# Side chain by side chain: a minibinder against a nitrile hydratase beta subunit domain

The surface covered by this binder, on a bacterial nitrile hydratase beta subunit domain-containing protein, ran from a stretch of short helices near the N-terminus, across loops bearing histidine and arginine, to the exposed edge of a β-strand. The 93-residue minibinder met it with its own β-sheet, the adjoining loops and one helix.

Target sequence: MITRTELESGHPAPGSLAATLATPAVTAAMVPALVTRRNSARRDAAVSPRFKVGQRVRARNIHPTGHTRLPRYARGKHGVISRDHGVFLFPDTNAAFLGEKPQHVYSVRFAARELWGEHASARDFIHLDMWDDYLERA

Starting binder sequence: HVTYYTNTFRRDDEDELVALLEVAFEGDELFLAPTPNGLAIVEIEDRIATVYNFDRAGHMQESIADDPRQLARVLFDLAGEGEALELTHVREN

This is the structural model for those sequences.
Amino acid sequence: MITRTELESGHPAPGSLAATLATPAVTAAMVPALVTRRNSARRDAAVSPRFKVGQRVRARNIHPTGHTRLPRYARGKHGVISRDHGVFLFPDTNAAFLGEKPQHVYSVRFAARELWGEHASARDFIHLDMWDDYLERA
Amino acid sequence: HVTYYTNTFRRDDEDELVALLEVAFEGDELFLAPTPNGLAIVEIEDRIATVYNFDRAGHMQESIADDPRQLARVLFDLAGEGEALELTHVREN
Repeated sequence: MITRTELESGHPAPGSLAATLATPAVTAAMVPALVTRRNSARRDAAVSPRFKVGQRVRARNIHPTGHTRLPRYARGKHGVISRDHGVFLFPDTNAAFLGEKPQHVYSVRFAARELWGEHASARDFIHLDMWDDYLERA
Repeated sequence: HVTYYTNTFRRDDEDELVALLEVAFEGDELFLAPTPNGLAIVEIEDRIATVYNFDRAGHMQESIADDPRQLARVLFDLAGEGEALELTHVREN
């Protein structure tokens, strides 16, 4: 069991999602509401998608020095668009106070062998949410 | 009642983590994993793991894995370079 002290390391703001995530008391009943609060980052900006479901893409091979949600294992790797979630604020610029830069977020299907090499199962895939800025045409 | 049971894994412990996850994939399970920027919530249902990776600003990134070893690798990445993974099983009684 992780202790309360081990979980209380952040600096949460009162009444925010960040404050909720800093507490150790997450239960199964809370999960649907927490996931739905993703919609607070949704934006109604008129941004046309660059990609369609089924399209082959490549995660950019970049190494941002600030906040990013582009994991190292995906950088430079090829995948296929499996879903378009719509338009959301961009964490990299938002966390740096450089604007929201609303853009489409796609679920991208990556073959496990593409991510981890030939020792991974040929049948396995990972889906990963990817902001438009992380992607380029393959 | 809800109970919380935490295991800590270093990257050298990947096989041990995979063994735990193999058992978890046979049921409906919920885990929490602290990350440098927030918290990952892991739901396992129907032999599929969905990871909801929240940062402190409330941005959420979803990933889905259908294999215990792939999930283990995703979780180690979320825990951060050089950090141990603290994986808390949420049990409902």

Every structure and every change in binding described here was computed, not measured. Each mutant carried one swap on the parent, meaning the best design up to that point. Residues belong to the binder unless identified as the target's.

## The second helix and the loop at position 37

Modeling suggested that, with Asp77Asn, the binder lost a great deal of affinity. In the parent, Asp77 lay on the second helix against the target's Tyr73, but the mutant could not be placed reliably on the target. Asparagine has nearly the shape of aspartate, so the charge or hydrogen-bonding pattern probably mattered, although the tyrosine contact alone did not explain so large a loss. Asp77 stayed.

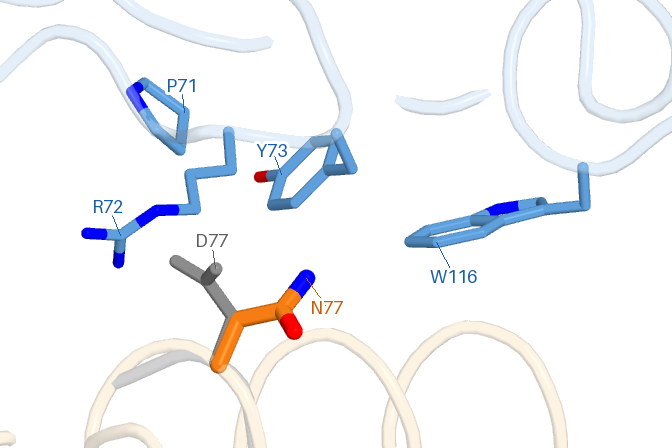
Asp77Asn laid onto the parent's pose, with the old side chain in gray, the new one in orange, and the target's Pro71, Arg72, Tyr73 and Trp116 in blue. Here and below, any dashes link polar atoms that lie close in one sampled model; a bond that most other predictions lack is treated as absent in the text.

The Asn37Asp mutant was predicted to be a better binder than the parent. This loop residue rested against the target's His67 before and after the swap, and the aspartate added a salt bridge to the target's Arg69. The likely benefit was a complementary charge gained with almost no change in shape. Asp37 was carried forward.

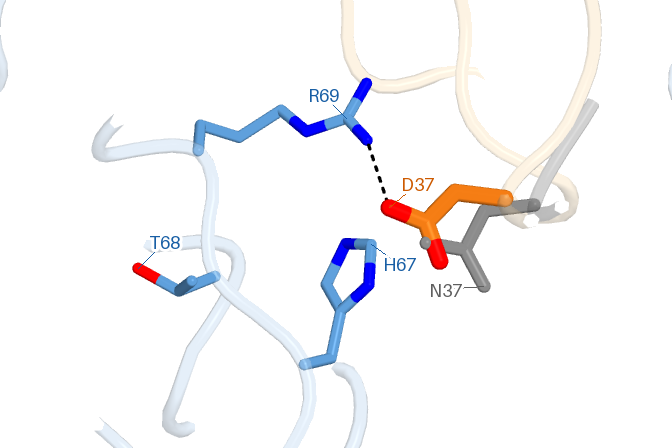
Asn37Asp beside the target's His67, Thr68 and Arg69.

## The first two strands

The Thr3Ser mutant, built from this new parent, came out neither stronger nor weaker in predicted binding. Neither residue kept a lasting contact with the target from this spot on the first strand, so the lost methyl group apparently mattered little. Ile41 picked up a contact with the target's Val31 without evident benefit, and the swap was not kept.

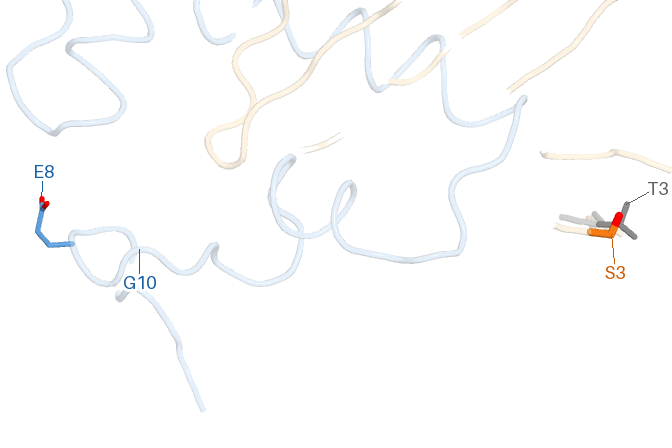
Thr3Ser with the target's Glu8 and Gly10.

When Leu30Gly was assessed, the mutant was computed to bind far less strongly than the parent. Leu30, on the second strand, had nestled against the target's Thr27, Ala28 and Val31, whereas glycine held none of them. The binder shifted: Val2 and Glu43 lost their contacts with the target's Thr27 and Val31, and Tyr4 lost its hydrogen bond to the backbone of the target's Val26. The leucine seemed to be a hydrophobic anchor for this corner of the sheet, and it was retained.

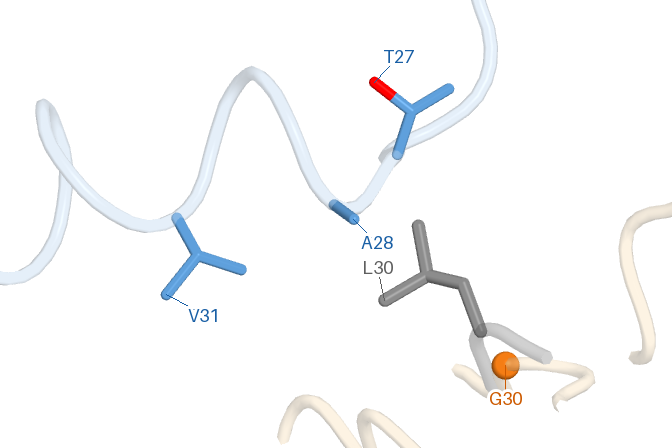
Leu30Gly facing the target's Thr27, Ala28 and Val31.

## The fifth strand and the loop and helix beyond it

Asp66Asn was predicted to be affinity-enhancing. Asp66, in the loop after the fifth strand, had held a negative charge close to the target's Asp124. The neutral asparagine lay against the target's Asp124 and Phe125 and hydrogen-bonded to the target's backbone at Arg123 and Phe125. An amide can donate hydrogen bonds where a carboxylate cannot, so the swap plausibly both relieved repulsion and added attraction. This mutant became the parent.

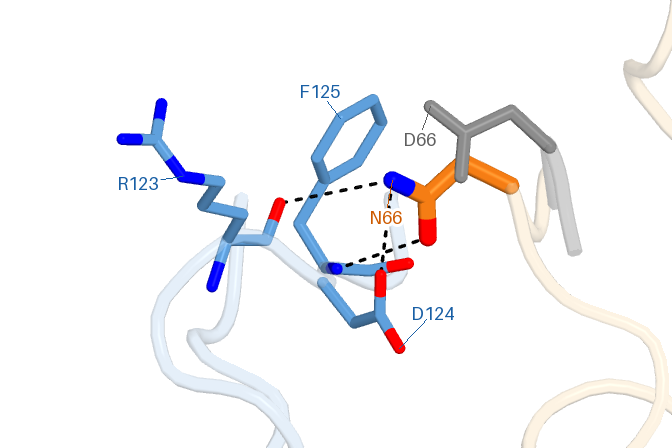
Asp66Asn next to the target's Arg123, Asp124 and Phe125.

His59Asp, on the fifth strand, had a neutral influence on modeled binding. The histidine had touched the target's Leu89, Pro91 and Asn94, with a hydrogen bond to the last. Aspartate kept only the proline contact but formed a salt bridge with the target's Arg69. Asp55 also paired with that arginine, while Asp37 lost its own bridge to it. Gains and losses appeared to cancel, and His59 remained.

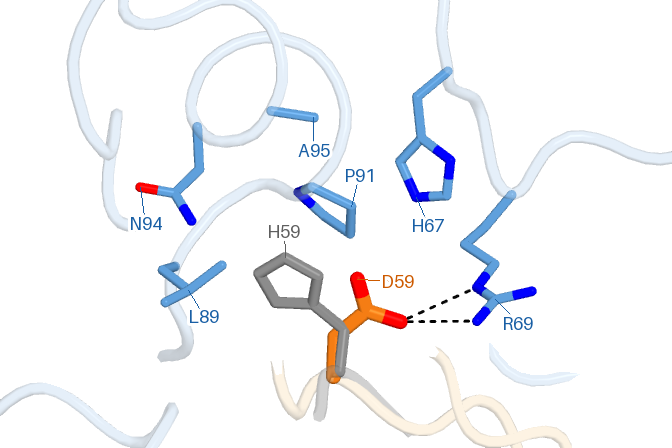
His59Asp among the target's His67, Arg69, Leu89, Pro91 and Asn94.

Modeling indicated that Gln61Glu cost the binder much of its affinity. From the middle of the fifth strand, Gln61 had reached in among the target's Arg69, Leu128, Asp129 and Trp131, hydrogen-bonding to the backbone of that arginine and that aspartate. The mutant gave no trustworthy bound arrangement, so any explanation rested on the parent's structure. Glutamate would lack the amide's hydrogen-bond donor and bring a negative charge into a snug site beside the target's Asp129. The swap was dropped.

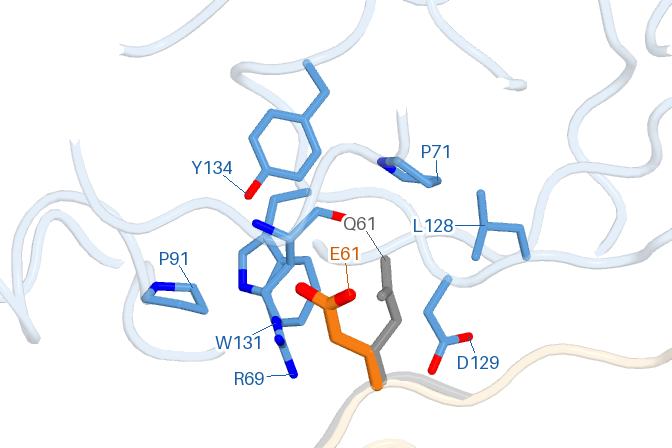
Gln61Glu laid onto the parent's pose, with the target's Arg69, Leu128, Asp129 and Trp131.

The Arg73Val mutant was expected to be about as good a binder as the parent. On the second helix, both side chains leaned on the target's Trp116, which suggested that nonpolar contact sufficed there without a positive charge. A few contacts elsewhere were rearranged to no net effect, and the parent was unchanged.

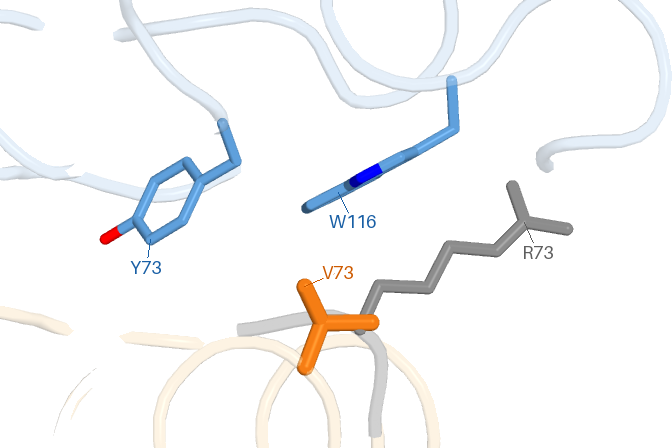
Arg73Val near the target's Tyr73 and Trp116.

Built from the same parent, the Met60Ser mutant was the weaker binder in the predictions. Both residues touched the target's Arg38 from the fifth strand, but with serine the binder moved and Tyr52 lost contact with the target's Val31. New polar links, from Asn53 to the target's Arg69 and from Glu62 to the target's Arg38, did not make up the difference. Methionine's long nonpolar side chain may have helped seat the sheet against the target's helix, and it stayed.

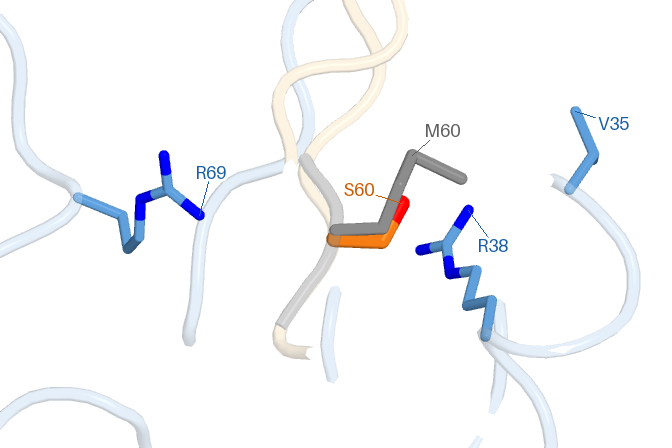
Met60Ser with the target's Val35, Arg38 and Arg69.

## Across the face of the sheet

Leu30Gly was assessed again, now on the parent carrying Asn66, and the mutant was predicted to bind less strongly. Contacts with the target's Ala28 and Val31 vanished, the binder shifted, and Tyr4 let go of the target's Ala25 and Val26. The loss was plain, though smaller than before, and supported the idea of an anchor. Leu30 was kept.

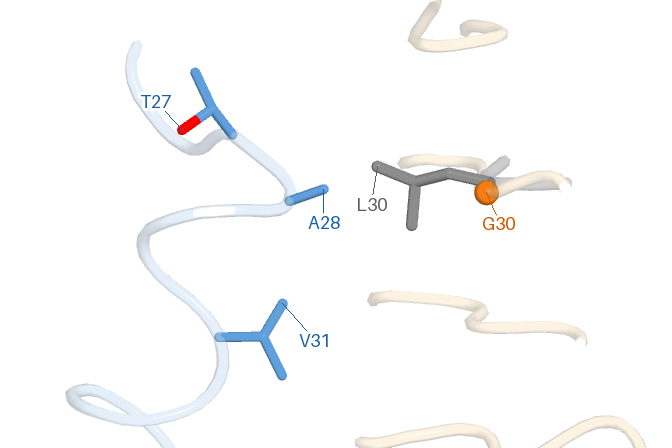
Leu30Gly shown with the target's Thr27, Ala28 and Val31.

The prediction for Ser63Ile was a gain in affinity. This fifth-strand position met the target's Leu128 in both designs, so the partner stayed the same while the chemistry changed. Isoleucine offers a leucine more hydrophobic surface than serine does, and its β-branched shape suits a strand; either property could have helped. Ile63 joined Asp37 and Asn66 in the parent.

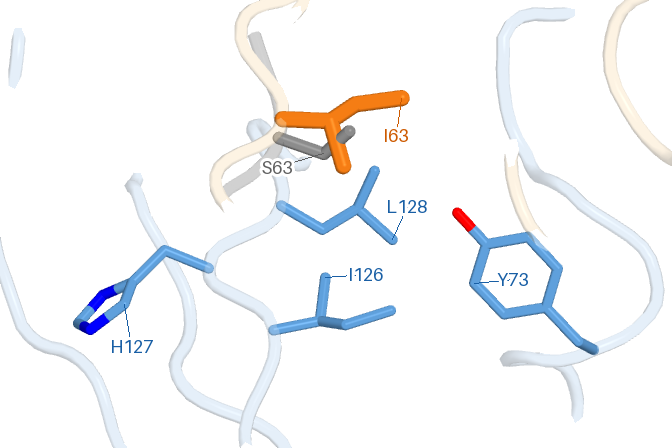
Ser63Ile beside the target's Tyr73, Ile126, His127 and Leu128.

Repeated on this parent, His59Asp neither favored nor disfavored computed binding. Aspartate again kept the target's Pro91 and gave up its Leu89 and Asn94, this time forming no salt bridge itself. Asp55 replaced Asp37 as the partner of the target's Arg69. An extra acid here seemed only to reshuffle the charge pairing, and it was not adopted.

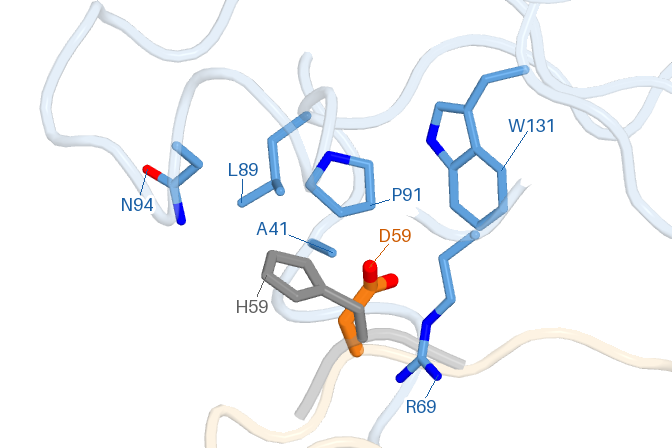
His59Asp with the target's Arg69, Leu89, Pro91 and Asn94.

## The first helix and the strands around it

Modeling suggested that the binder retained its affinity after Val23Ser. This first-helix position had no persistent contact with the target as either valine or serine. The binder did shift, showing that movement need not carry a predicted penalty. Val23 stayed.

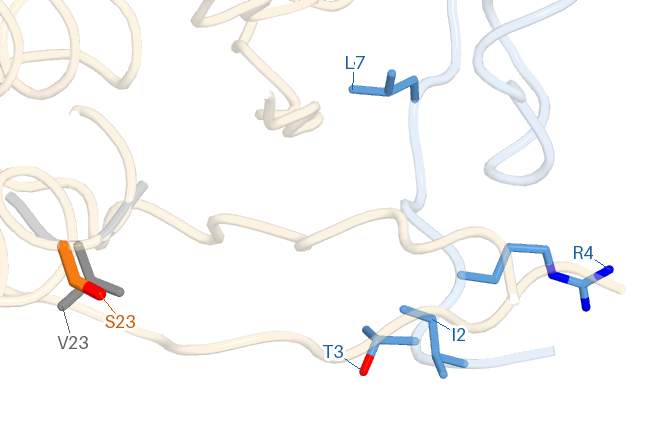
Val23Ser with the target's Ile2, Thr3, Arg4 and Leu7.

The Tyr5Arg mutant was, by prediction, as good a binder as the parent. Tyr5, on the first strand, had rested against the target's His11, and arginine found no stable partner in its place. That ring contact apparently contributed little. The swap was left behind.

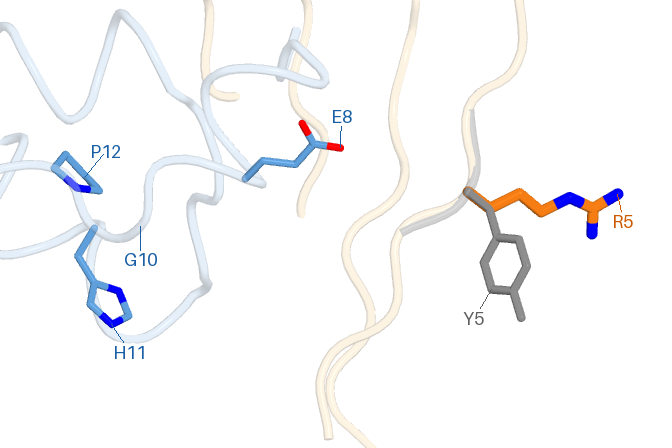
Tyr5Arg near the target's Glu8, Gly10, His11 and Pro12.

The Glu26Leu mutant was built next and was modeled as neither stronger nor weaker. Neither side chain engaged the target from this site on the first helix, which probably explained why trading a charge for a hydrophobic group made so little difference. Glu26 remained.

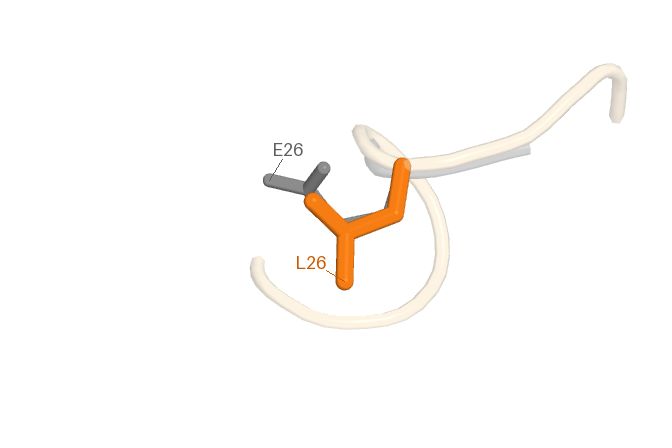
Glu26Leu, with no target residue close enough to be drawn.

On assessment of Leu39Pro, the mutant was expected to bind less strongly than the parent. Leu39, on the third strand, had only grazed the target's Ala22 and Val26, and proline made no lasting contact. Elsewhere, Ile41 and Phe54 gained contacts while His59 lost its hydrogen bond to the target's Asn94. Proline lacks a backbone NH and fits poorly in strands, so distortion of the sheet seemed a likelier cause than the loss of such a light touch. The swap was discarded.

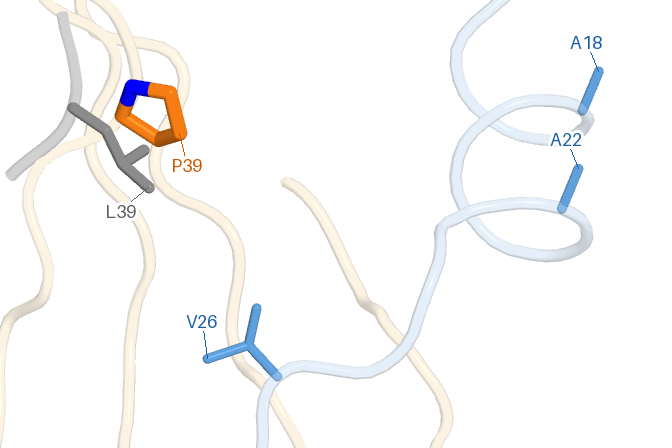
Leu39Pro opposite the target's Ala18, Ala22 and Val26.

## The sixth strand and the target's strand edge

Glu92Asp was computed to be affinity-neutral. Glu92, on the sixth strand, had hydrogen-bonded to the backbone of the target's Ala28, and the shorter aspartate did not. The bond seemed to be worth little, as is common where water can compete. The parent kept Glu92.

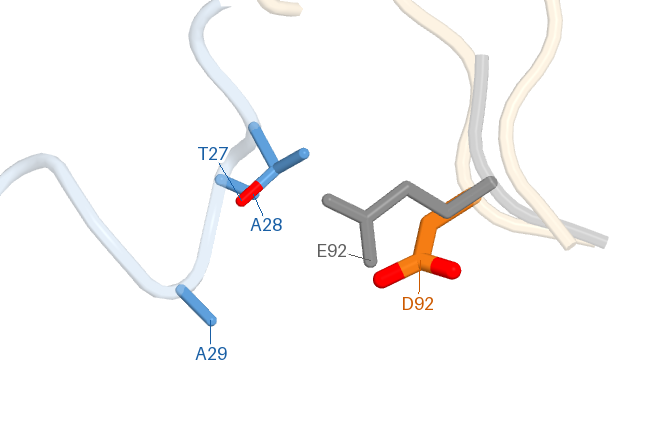
Glu92Asp beside the target's Thr27, Ala28 and Ala29.

Asp67Arg, in the loop before the second helix, had a neutral influence on predicted binding. The swap removed a like charge near the target's Asp124, but arginine merely lay against that residue without forming a salt bridge. Asn66 gained a backbone hydrogen bond with the target's Phe125, while Val74 lost touch with the target's Tyr73. Removing an acid thus brought none of the benefit seen at position 66, and Asp67 stayed.

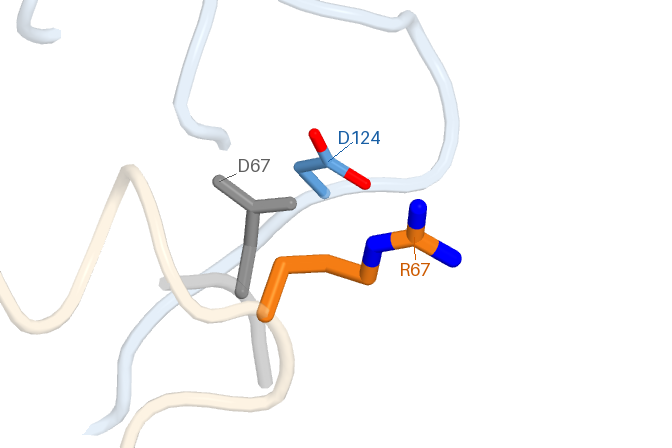
Asp67Arg next to the target's Asp124.

Modeling suggested that, with Gln61Tyr, the binder suffered a large loss of affinity. Tyrosine still touched the target's Arg69, Asp129 and Trp131, but glutamine's hydrogen bonds to the target's backbone were gone, as was the contact with the target's Leu128. Asp55 also left the target's His67 and took over the salt bridge from Asp37. Together with Gln61Glu, this implied that the site depended on an amide's particular size and hydrogen bonding. Gln61 was retained.

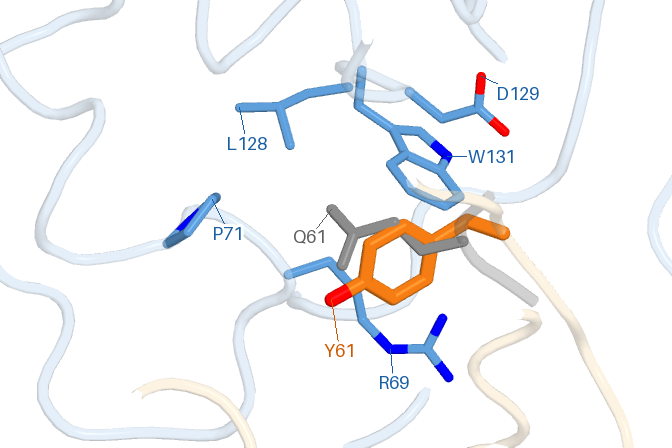
Gln61Tyr among the target's Arg69, Pro71, Leu128, Asp129 and Trp131.

## The interface as a whole

The best design carried Asn37Asp, Ser63Ile and Asp66Asn, and it was predicted to bind far better than the starting binder.

Its sequence was: HVTYYTNTFRRDDEDELVALLEVAFEGDELFLAPTPDGLAIVEIEDRIATVYNFDRAGHMQEIIANDPRQLARVLFDLAGEGEALELTHVREN

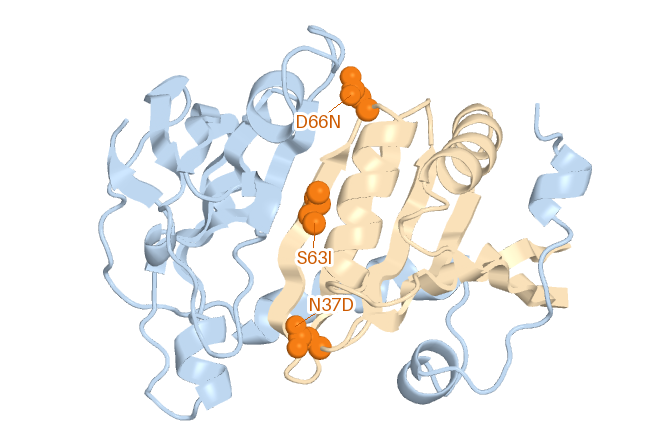
The whole final complex, with the target in pale blue, the binder in pale orange, and the side chains that differ from the start as orange spheres.

The predictions favored a binder whose fifth strand paired with the target's strand at His127 and Asp129, presenting glutamine at 61 to bond to the target's backbone and a hydrophobic side chain at 63 to meet the target's Leu128. They favored substantial nonpolar residues, Leu30 and Met60, against the target's helical stretch, and aspartate over asparagine at 77. In the loops, the preferred chemistry followed the local charge: an acid at 37 beside the target's Arg69, and a neutral amide at 66 beside the target's Asp124.

Positions 3, 5, 23, 26, 59, 67, 73 and 92 tolerated the swaps tried without predicted gain. The changes to avoid, according to the models, were shrinking the side chains at 30 or 60, putting proline into the third strand at 39, neutralizing Asp77, and exchanging the amide of Gln61 for an acid or a bulky ring.